# Side-chain changes in a minibinder against a MarR family repressor

The target is the MarR family 2-MHQ and catechol resistance regulon transcriptional repressor.

Target sequence: MRSEETQAETTGGEKITAAKLWLVLARASASVGTFIERSMGLKGFCLTDFMILEALLHKGPMTISAIGEKVLLASASMTSAIDRLEERKLVHRSLSAEDRRVRLVDLTCDGRRFIEDLFAQHVDDLENISTGISQEERKVLYVALKKIGFAAQAATPPLPGHGGKVT

Starting binder sequence: SAAEEELFRLEEQYLEAAWRLWRMLKSGRATDEEKEAVRQRLRELWAQIVALAESTGLEDWISGI

Structure prediction before any mutation:
């Protein structure tokens, strides 16, 4: 005679599939993105503007197309976004020293200070919405997200440049 | 995993410096020199994070978000 399984309430016969986990991750990311954009909206910026400035802060000068790849925007949308940021004197275009036909986008001195300050606020804003997530929960989430990211990276075919080790 | 642990430590220091900058901005009492010193520390920490990420193939994870 057996009276019960261990904990029927806690997923006794069900699993959280990878697809369900991805959907929750995608919705959480979108909700946090909306929160960030709203928190920054009083200053006239959308999430895309923040992502562009953050990419330049952390990756340095790059072409419009390279920025678009990192923020996943089409080239035409990118040009409009860069024009707006340039009008606000946060970025500027320059010519590559290697190839004068190549245009790079870079932060201005004011733009760098602006995104540094905005990023500092962003860090605090994220802490403020995360107070309901315990340190134990954060650790589990951090480890799980890293595992998914490394698995995806490992499943992506390597570029054919591995011969760079030859002397 | 050793690279992940060191990235974690560097990222913690970077975020702590960002919080310090935010507090200085919010208070309005910090001098321009004090704020710039914290920004310089942020830049130095980020350079270390990038160098480690590049040597271990983790560049896409350090977008700063």
């Amino acid at each position: 005679m057996r009276s019960e399984e261990t904990q029927a309430e806690t997923t006794g016969g069900e699993k959280i599939t990878a697809a369900k986990l991805w959907l929750v991750l995608a919705r959480a990311s979108a909700s946090v993105g909306t929160f960030i954009e709203r928190s920054m909206g009083l200053k006239g910026f959308c999430l895309t503007d923040f992502m562009i400035l953050e990419a330049l802060l952390h990756k340095g000068p790059m072409t419009i197309s390279a920025i678009g790849e990192k923020v996943l925007l089409a080239s035409a949308s990118m040009t409009s976004a860069i024009d707006r940021l340039e009008e606000r004197k946060l970025v500027h275009r320059s010519l590559s020293a290697e190839d004068r036909r190549v245009r790079l986008v870079d932060l201005t001195c004011d733009g760098r200070r602006f995104i540094e300050d905005l990023f500092a606020q962003h860090v605090d804003d994220l802490e403020n919405i995360s107070t309901g997530i315990s340190q134990e929960e954060r650790k589990v989430l951090y480890v799980a997200l890293k595992k998914i990211g490394f698995a995806a990276q490992a499943a992506t075919p390597p570029l054919p440049g591995h011969g760079g080790k030859v002397t | 995993s050793a690279a992940e642990e060191e990235l974690f430590r560097l990222e913690e220091q970077y975020l702590e410096a960002a919080w310090r900058l935010w507090r200085m901005l919010k208070s309005g009492r910090a001098t321009d020199e004090e704020k710039e010193a914290v920004r310089q520390r942020l830049r130095e920490l980020w350079a270390q994070i990038v160098a480690l990420a590049e040597s271990t193939g983790l560049e896409d994870w350090i977008s700063g978000i």

Every structure described here is predicted, and every effect on binding is computed from the modelled interface rather than measured.

## The two helices and the target's Arg112 to Asp124 stretch

What happens when E4M and R39H are made together? Binder Glu4, in helix 1, grazes target Phe150, while binder Arg39, in helix 2, forms a salt bridge with target Asp117 and lies against Glu116 and the like-charged Arg113.

Predicted binding is reduced, and the starting design remains the incumbent, the best design so far. The variant cannot be placed reliably on the target, so its contacts are unknown. Histidine may be too short to reach Asp117, but its effect cannot be separated from that of Met4.

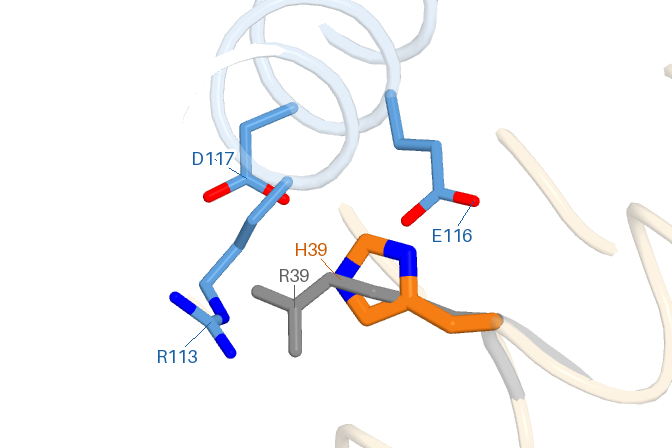
R39H, overlaid on the incumbent's pose near target Arg113, Glu116 and Asp117, with the old side chain gray, the new one orange and target residues blue. Dashes in these pictures mark polar contacts in a single prediction; the text counts only contacts that most of the models share.

How does the pair F8K and R43L fare? Binder Phe8, in helix 1, rests against target Tyr142. Binder Arg43, in helix 2, makes a salt bridge with target Glu116, close to the positive charge of Arg112.

The calculation strongly disfavors the pair, and it is dropped. No dependable bound structure emerges. One change puts a charge at an aromatic contact and the other removes a charge from an ion pair, so either could plausibly be responsible.

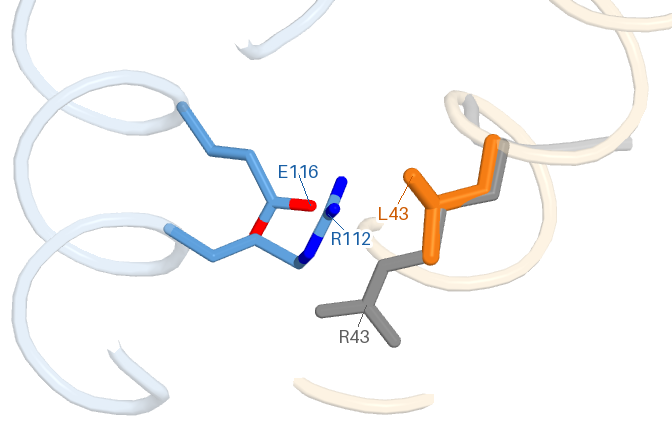
R43L, overlaid on the incumbent's pose, with target Arg112 and Glu116.

What does exchanging one aromatic residue for another do in W22Y? Binder Trp22, in helix 1, covers target Ala120, Gln121 and Asp124 and forms a hydrogen bond with Asp124.

This change is predicted to weaken binding, so Trp22 stays. The variant's placement is uncertain, but a reasonable inference is that tyrosine's single ring fits this stretch of helix less well than the broad indole.

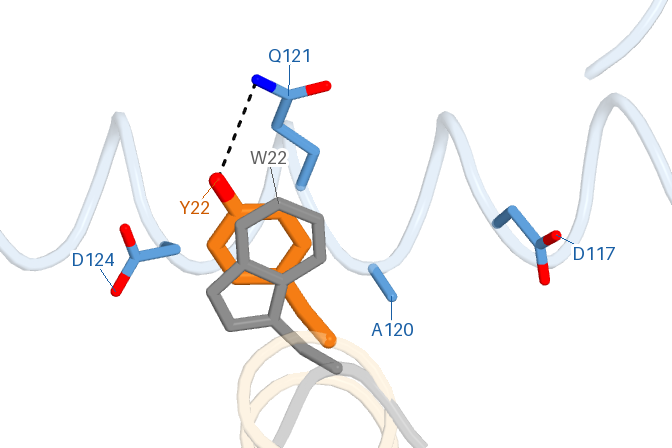
W22Y beside target Asp117, Ala120, Gln121 and Asp124.

What follows from L42M? Binder Leu42 sits in helix 2 and has no consistent contact with the target.

Predicted binding is greatly improved, and the variant becomes the incumbent. Met42 just reaches target Phe119. Its longer, unbranched side chain may settle more easily beside the aromatic ring, although so light a contact does not fully explain so large a gain.

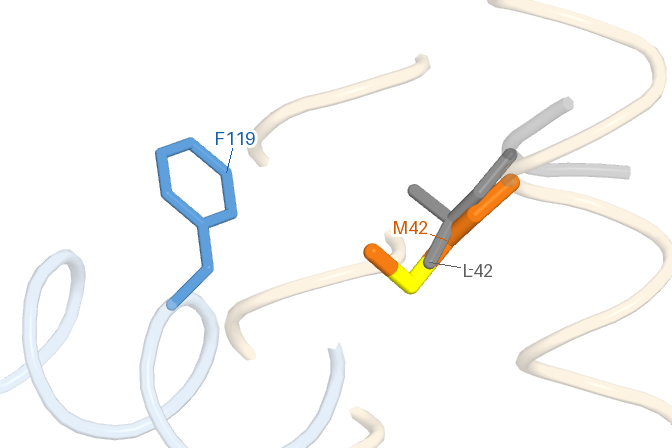
L42M beside target Phe119.

With Met42 in place, what is the effect of A18W with R39A? Binder Ala18, in helix 1, sits against target Phe119 and Ala120. Binder Arg39 lies along target Arg113 and now forms salt bridges with both Glu116 and Asp117.

Together they are predicted to impair binding severely, and neither is kept. The complex is too uncertain to show new contacts. Tryptophan probably crowds a space suited to a methyl group, and alanine cannot make arginine's salt bridges, but this step does not apportion the loss.

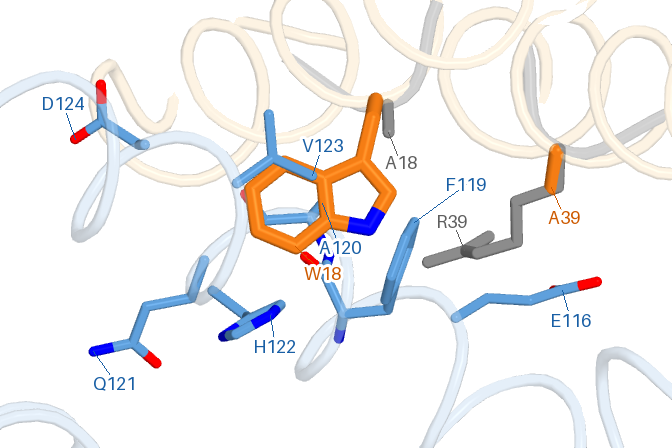
A18W and R39A, overlaid on the incumbent's pose, with target Glu116 and Phe119 through Asp124.

## Around target His58, and the flanks of the interface

What comes of replacing two tryptophans through W22Q and W46Y? Binder Trp22 has its contacts with target Ala120, Gln121 and Asp124. Binder Trp46, in helix 2, leans on target His58 and forms a hydrogen bond with its backbone.

Predicted binding is sharply reduced, and both tryptophans stay. Gln22 and Tyr46 touch the same target residues as their predecessors, but the hydrogen bonds to Asp124 and His58 are gone. Elsewhere, binder Ala18 gains contact with target Val123, and binder Trp61 leaves target Lys146. Smaller surfaces and missing hydrogen bonds may both matter, with neither change isolated.

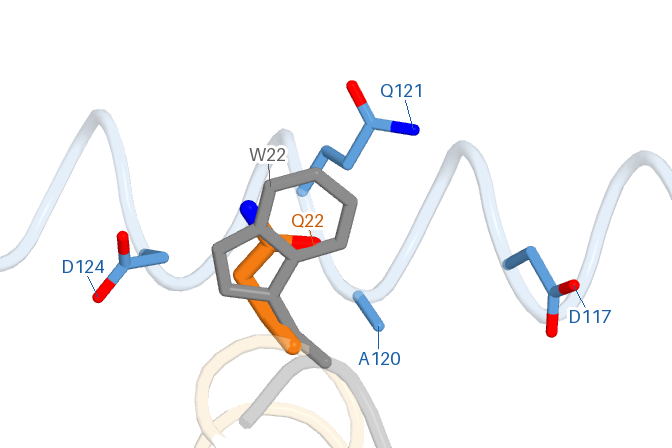
W22Q with target Asp117, Ala120, Gln121 and Asp124.

How do V50K and S63L act together? Binder Val50, in helix 2, only brushes target His58, and Ser63, in the binder's terminal loop, has no stable partner on the target.

The pair is predicted to strengthen binding, and both changes join the incumbent. Lys50 forms a hydrogen bond with the backbone of target Lys59, while Leu63 lightly touches target His58, Lys59 and Phe119. Target Arg113 loses a salt bridge with binder Glu36, but also its close approach to the like charge of binder Arg39. The gain could come from lysine's reach, leucine's nonpolar surface or both.

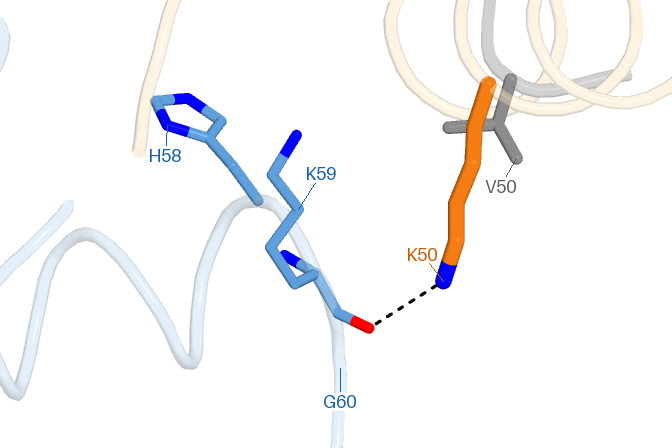
V50K with target His58, Lys59 and Gly60.

What is the result of E11D, which keeps the charge and removes one methylene group? Binder Glu11, in helix 1, makes only glancing contact with target Tyr142.

It is strongly disfavored by the calculation, and Glu11 is retained. No reliable pose is found, and the original contact does not explain the size of the loss. Aspartate's lower tendency to form helices is one possible cause.

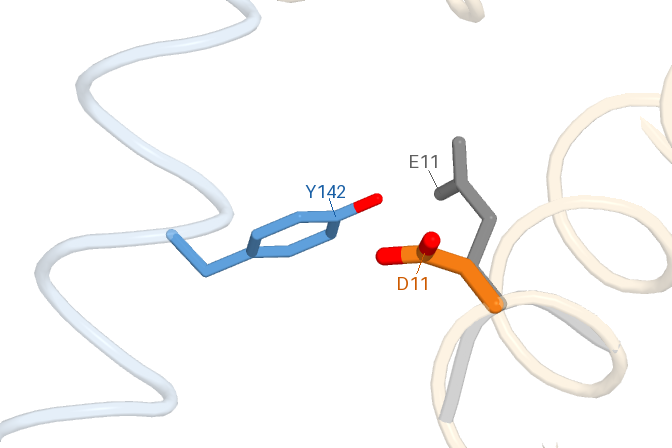
E11D, overlaid on the incumbent's pose, near target Tyr142.

How does the design respond to Y14F? Binder Tyr14, in helix 1, nestles against target His58 and Phe119 and forms a hydrogen bond with His58.

Predicted binding is greatly reduced, so the incumbent stands. Phe14 still meets both target rings but cannot make the hydrogen bond. Because the two side chains differ only by a hydroxyl, that bond is likely to be an important part of tyrosine's contribution.

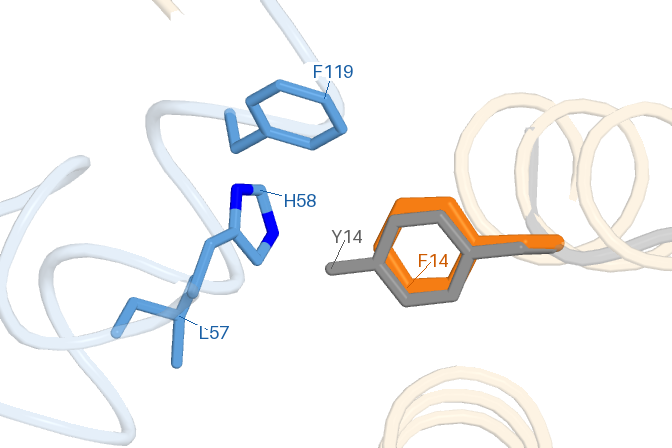
Y14F with target Leu57, His58 and Phe119.

And what of Y14I, which puts a branched aliphatic side chain where binder Tyr14 meets target His58 and Phe119?

This too is predicted to weaken binding greatly and is discarded. Ile14 keeps no lasting target contact, and binder Trp46 loses its hydrogen bond to the His58 backbone. Binder Leu15 gains contact with target Val123, while binder Arg39 approaches the like-charged target Arg113. Tyrosine may therefore help to organize its neighbors as well as making its own contacts.

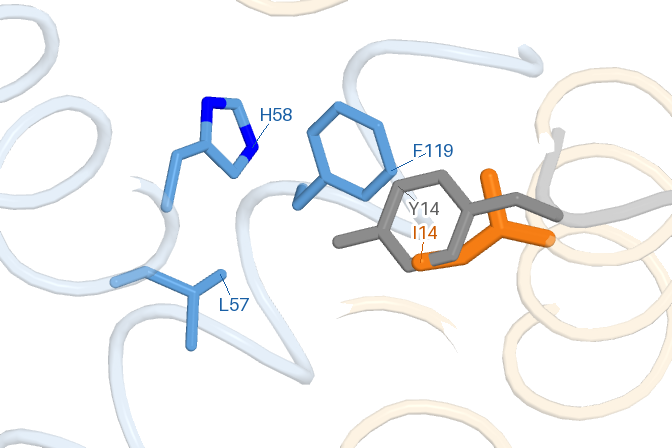
Y14I with target Leu57, His58 and Phe119.

What does D60S do in the binder's terminal loop? Asp60 only skims target Gln153.

The calculation disfavors it heavily, and Asp60 stays. The variant has no trustworthy placement, and the known contact offers little explanation. Aspartate might support the loop's shape or contribute through its charge.

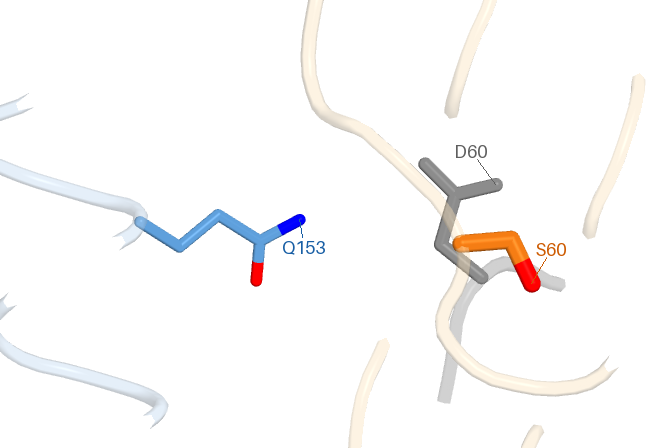
D60S near target Gln153.

What happens when K50D reverses a charge in helix 2? Binder Lys50 donates a hydrogen bond to the backbone of target Lys59.

A large reduction in predicted binding follows, and Lys50 is kept. The new contacts cannot be read with confidence. Aspartate is short and cannot donate that hydrogen bond, and its negative charge would probably sit poorly near a backbone carbonyl.

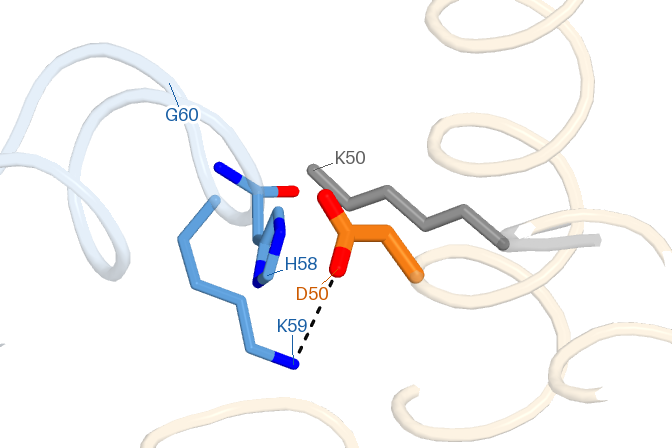
K50D with target His58, Lys59 and Gly60.

## The face of helix 1 and the target's acidic residues

Where does W19R lead? Binder Trp19, in helix 1, spreads over target Val123, Asp124 and Glu127 and, in the incumbent, forms a hydrogen bond with Asp124.

The change is predicted to improve binding and is carried forward. Arg19 touches the same residues and makes a salt bridge with Asp124. Binder Glu4 also gains a salt bridge with target Lys146, and binder Leu15 and Ala18 close onto Val123. Hydrogen bonds from binder Trp22 to target Asp124 and from binder Trp61 to target Gln153 are lost. Arginine likely suits this acidic patch because its long stem preserves packing while its tip supplies the opposite charge.

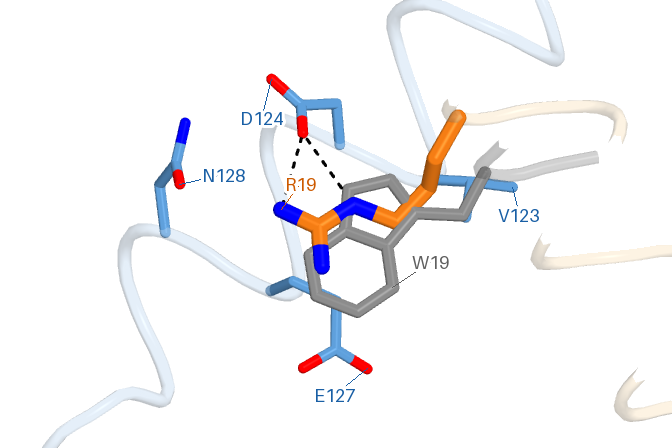
W19R with target Val123, Asp124, Glu127 and Asn128.

How does E4W compare with this incumbent, in which binder Glu4 pairs with target Lys146?

Predicted binding is essentially unchanged, so Glu4 remains. Trp4 lies against target Lys146 and Phe150. Binder Arg43 gains packing with target Arg112, while binder Ala18 and Arg19 lose packing with target Val123 and Asp124, respectively. The added nonpolar contact may roughly offset what is given up.

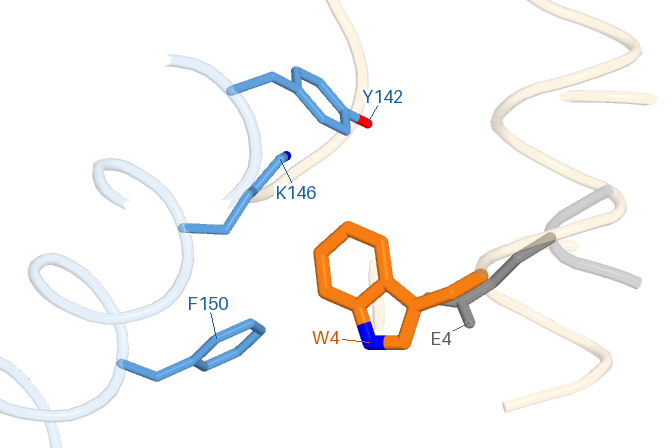
E4W with target Tyr142, Lys146 and Phe150.

What is the combined effect of Y14L and L63Q? Binder Tyr14 is hydrogen-bonded to target His58, and both it and binder Leu63 now press against target Phe119.

The pair is predicted to impair binding and is set aside. Leu14 keeps Phe119 but loses His58, and Gln63 contacts target Thr167 instead of Phe119. Binder Ile65 shifts from target Met51 to Phe119, and binder Glu4 and Trp61 lose their salt bridge and packing with target Lys146. Losing the His58 hydrogen bond is a cause consistent with all the Tyr14 replacements, although L63Q clouds the comparison here.

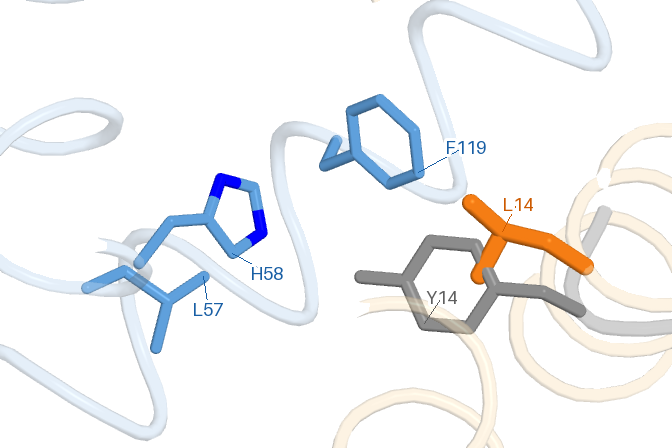
Y14L with target Leu57, His58 and Phe119.

What does R39Y do in helix 2? Binder Arg39 runs alongside target Arg113 and Glu116 and forms a salt bridge with Asp117.

Predicted binding stays about the same, and the incumbent keeps Arg39. Tyr39 lies against Arg113, Glu116 and Asp117 and forms a hydrogen bond with Asp117. This suggests that a positive charge is dispensable here if the side chain can still pack and reach the aspartate with a hydrogen bond donor.

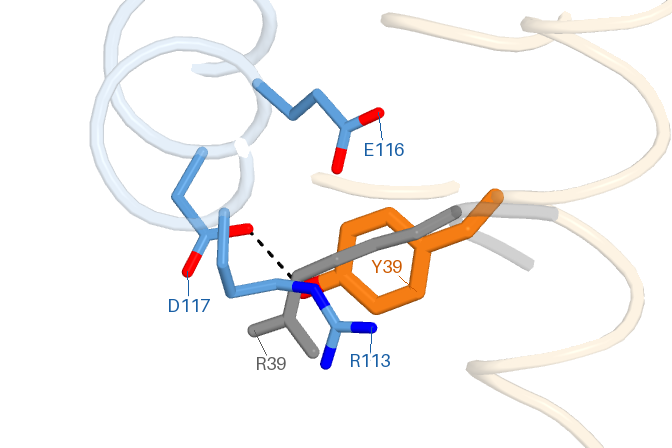
R39Y with target Arg113, Glu116 and Asp117.

## The interface as a whole

The best design of the series carries W19R, L42M, V50K and S63L. Its predicted binding is greatly improved over the start, and its interface is modelled with confidence.

Final binder sequence: SAAEEELFRLEEQYLEAARRLWRMLKSGRATDEEKEAVRQRMRELWAQIKALAESTGLEDWILGI

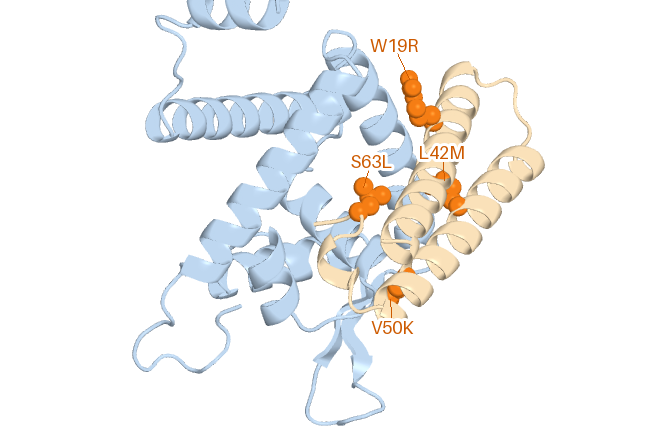
The whole final complex, with the target pale blue, the binder pale orange and the side chains that differ from the start as orange spheres.

The predictions favor a binder that surrounds target His58 and Phe119 with both packing and hydrogen bonds. Binder Tyr14 is the clearest case, since even phenylalanine is a poor substitute, and methionine is strongly preferred to leucine at position 42. Binder Trp46 and Lys50 donate hydrogen bonds to the target backbone, and Leu63 adds nonpolar contact, although Trp46 and Leu63 are tested only in paired changes.

Along the target helix from Glu116 to Glu127, the calculation favors a broad tryptophan at binder position 22 and arginine at 19. Paired changes also suggest keeping a small residue at 18 and arginine at 43. There is more freedom at binder position 39, which accepts arginine or tyrosine, and at 4, which accepts glutamate or tryptophan.

The predictions argue against removing the hydroxyl of binder Tyr14, shrinking Trp22 or placing aspartate at position 50. They also favor retaining binder Glu11 and Asp60, where the replacements tried are costly even though the original side chains scarcely meet the target.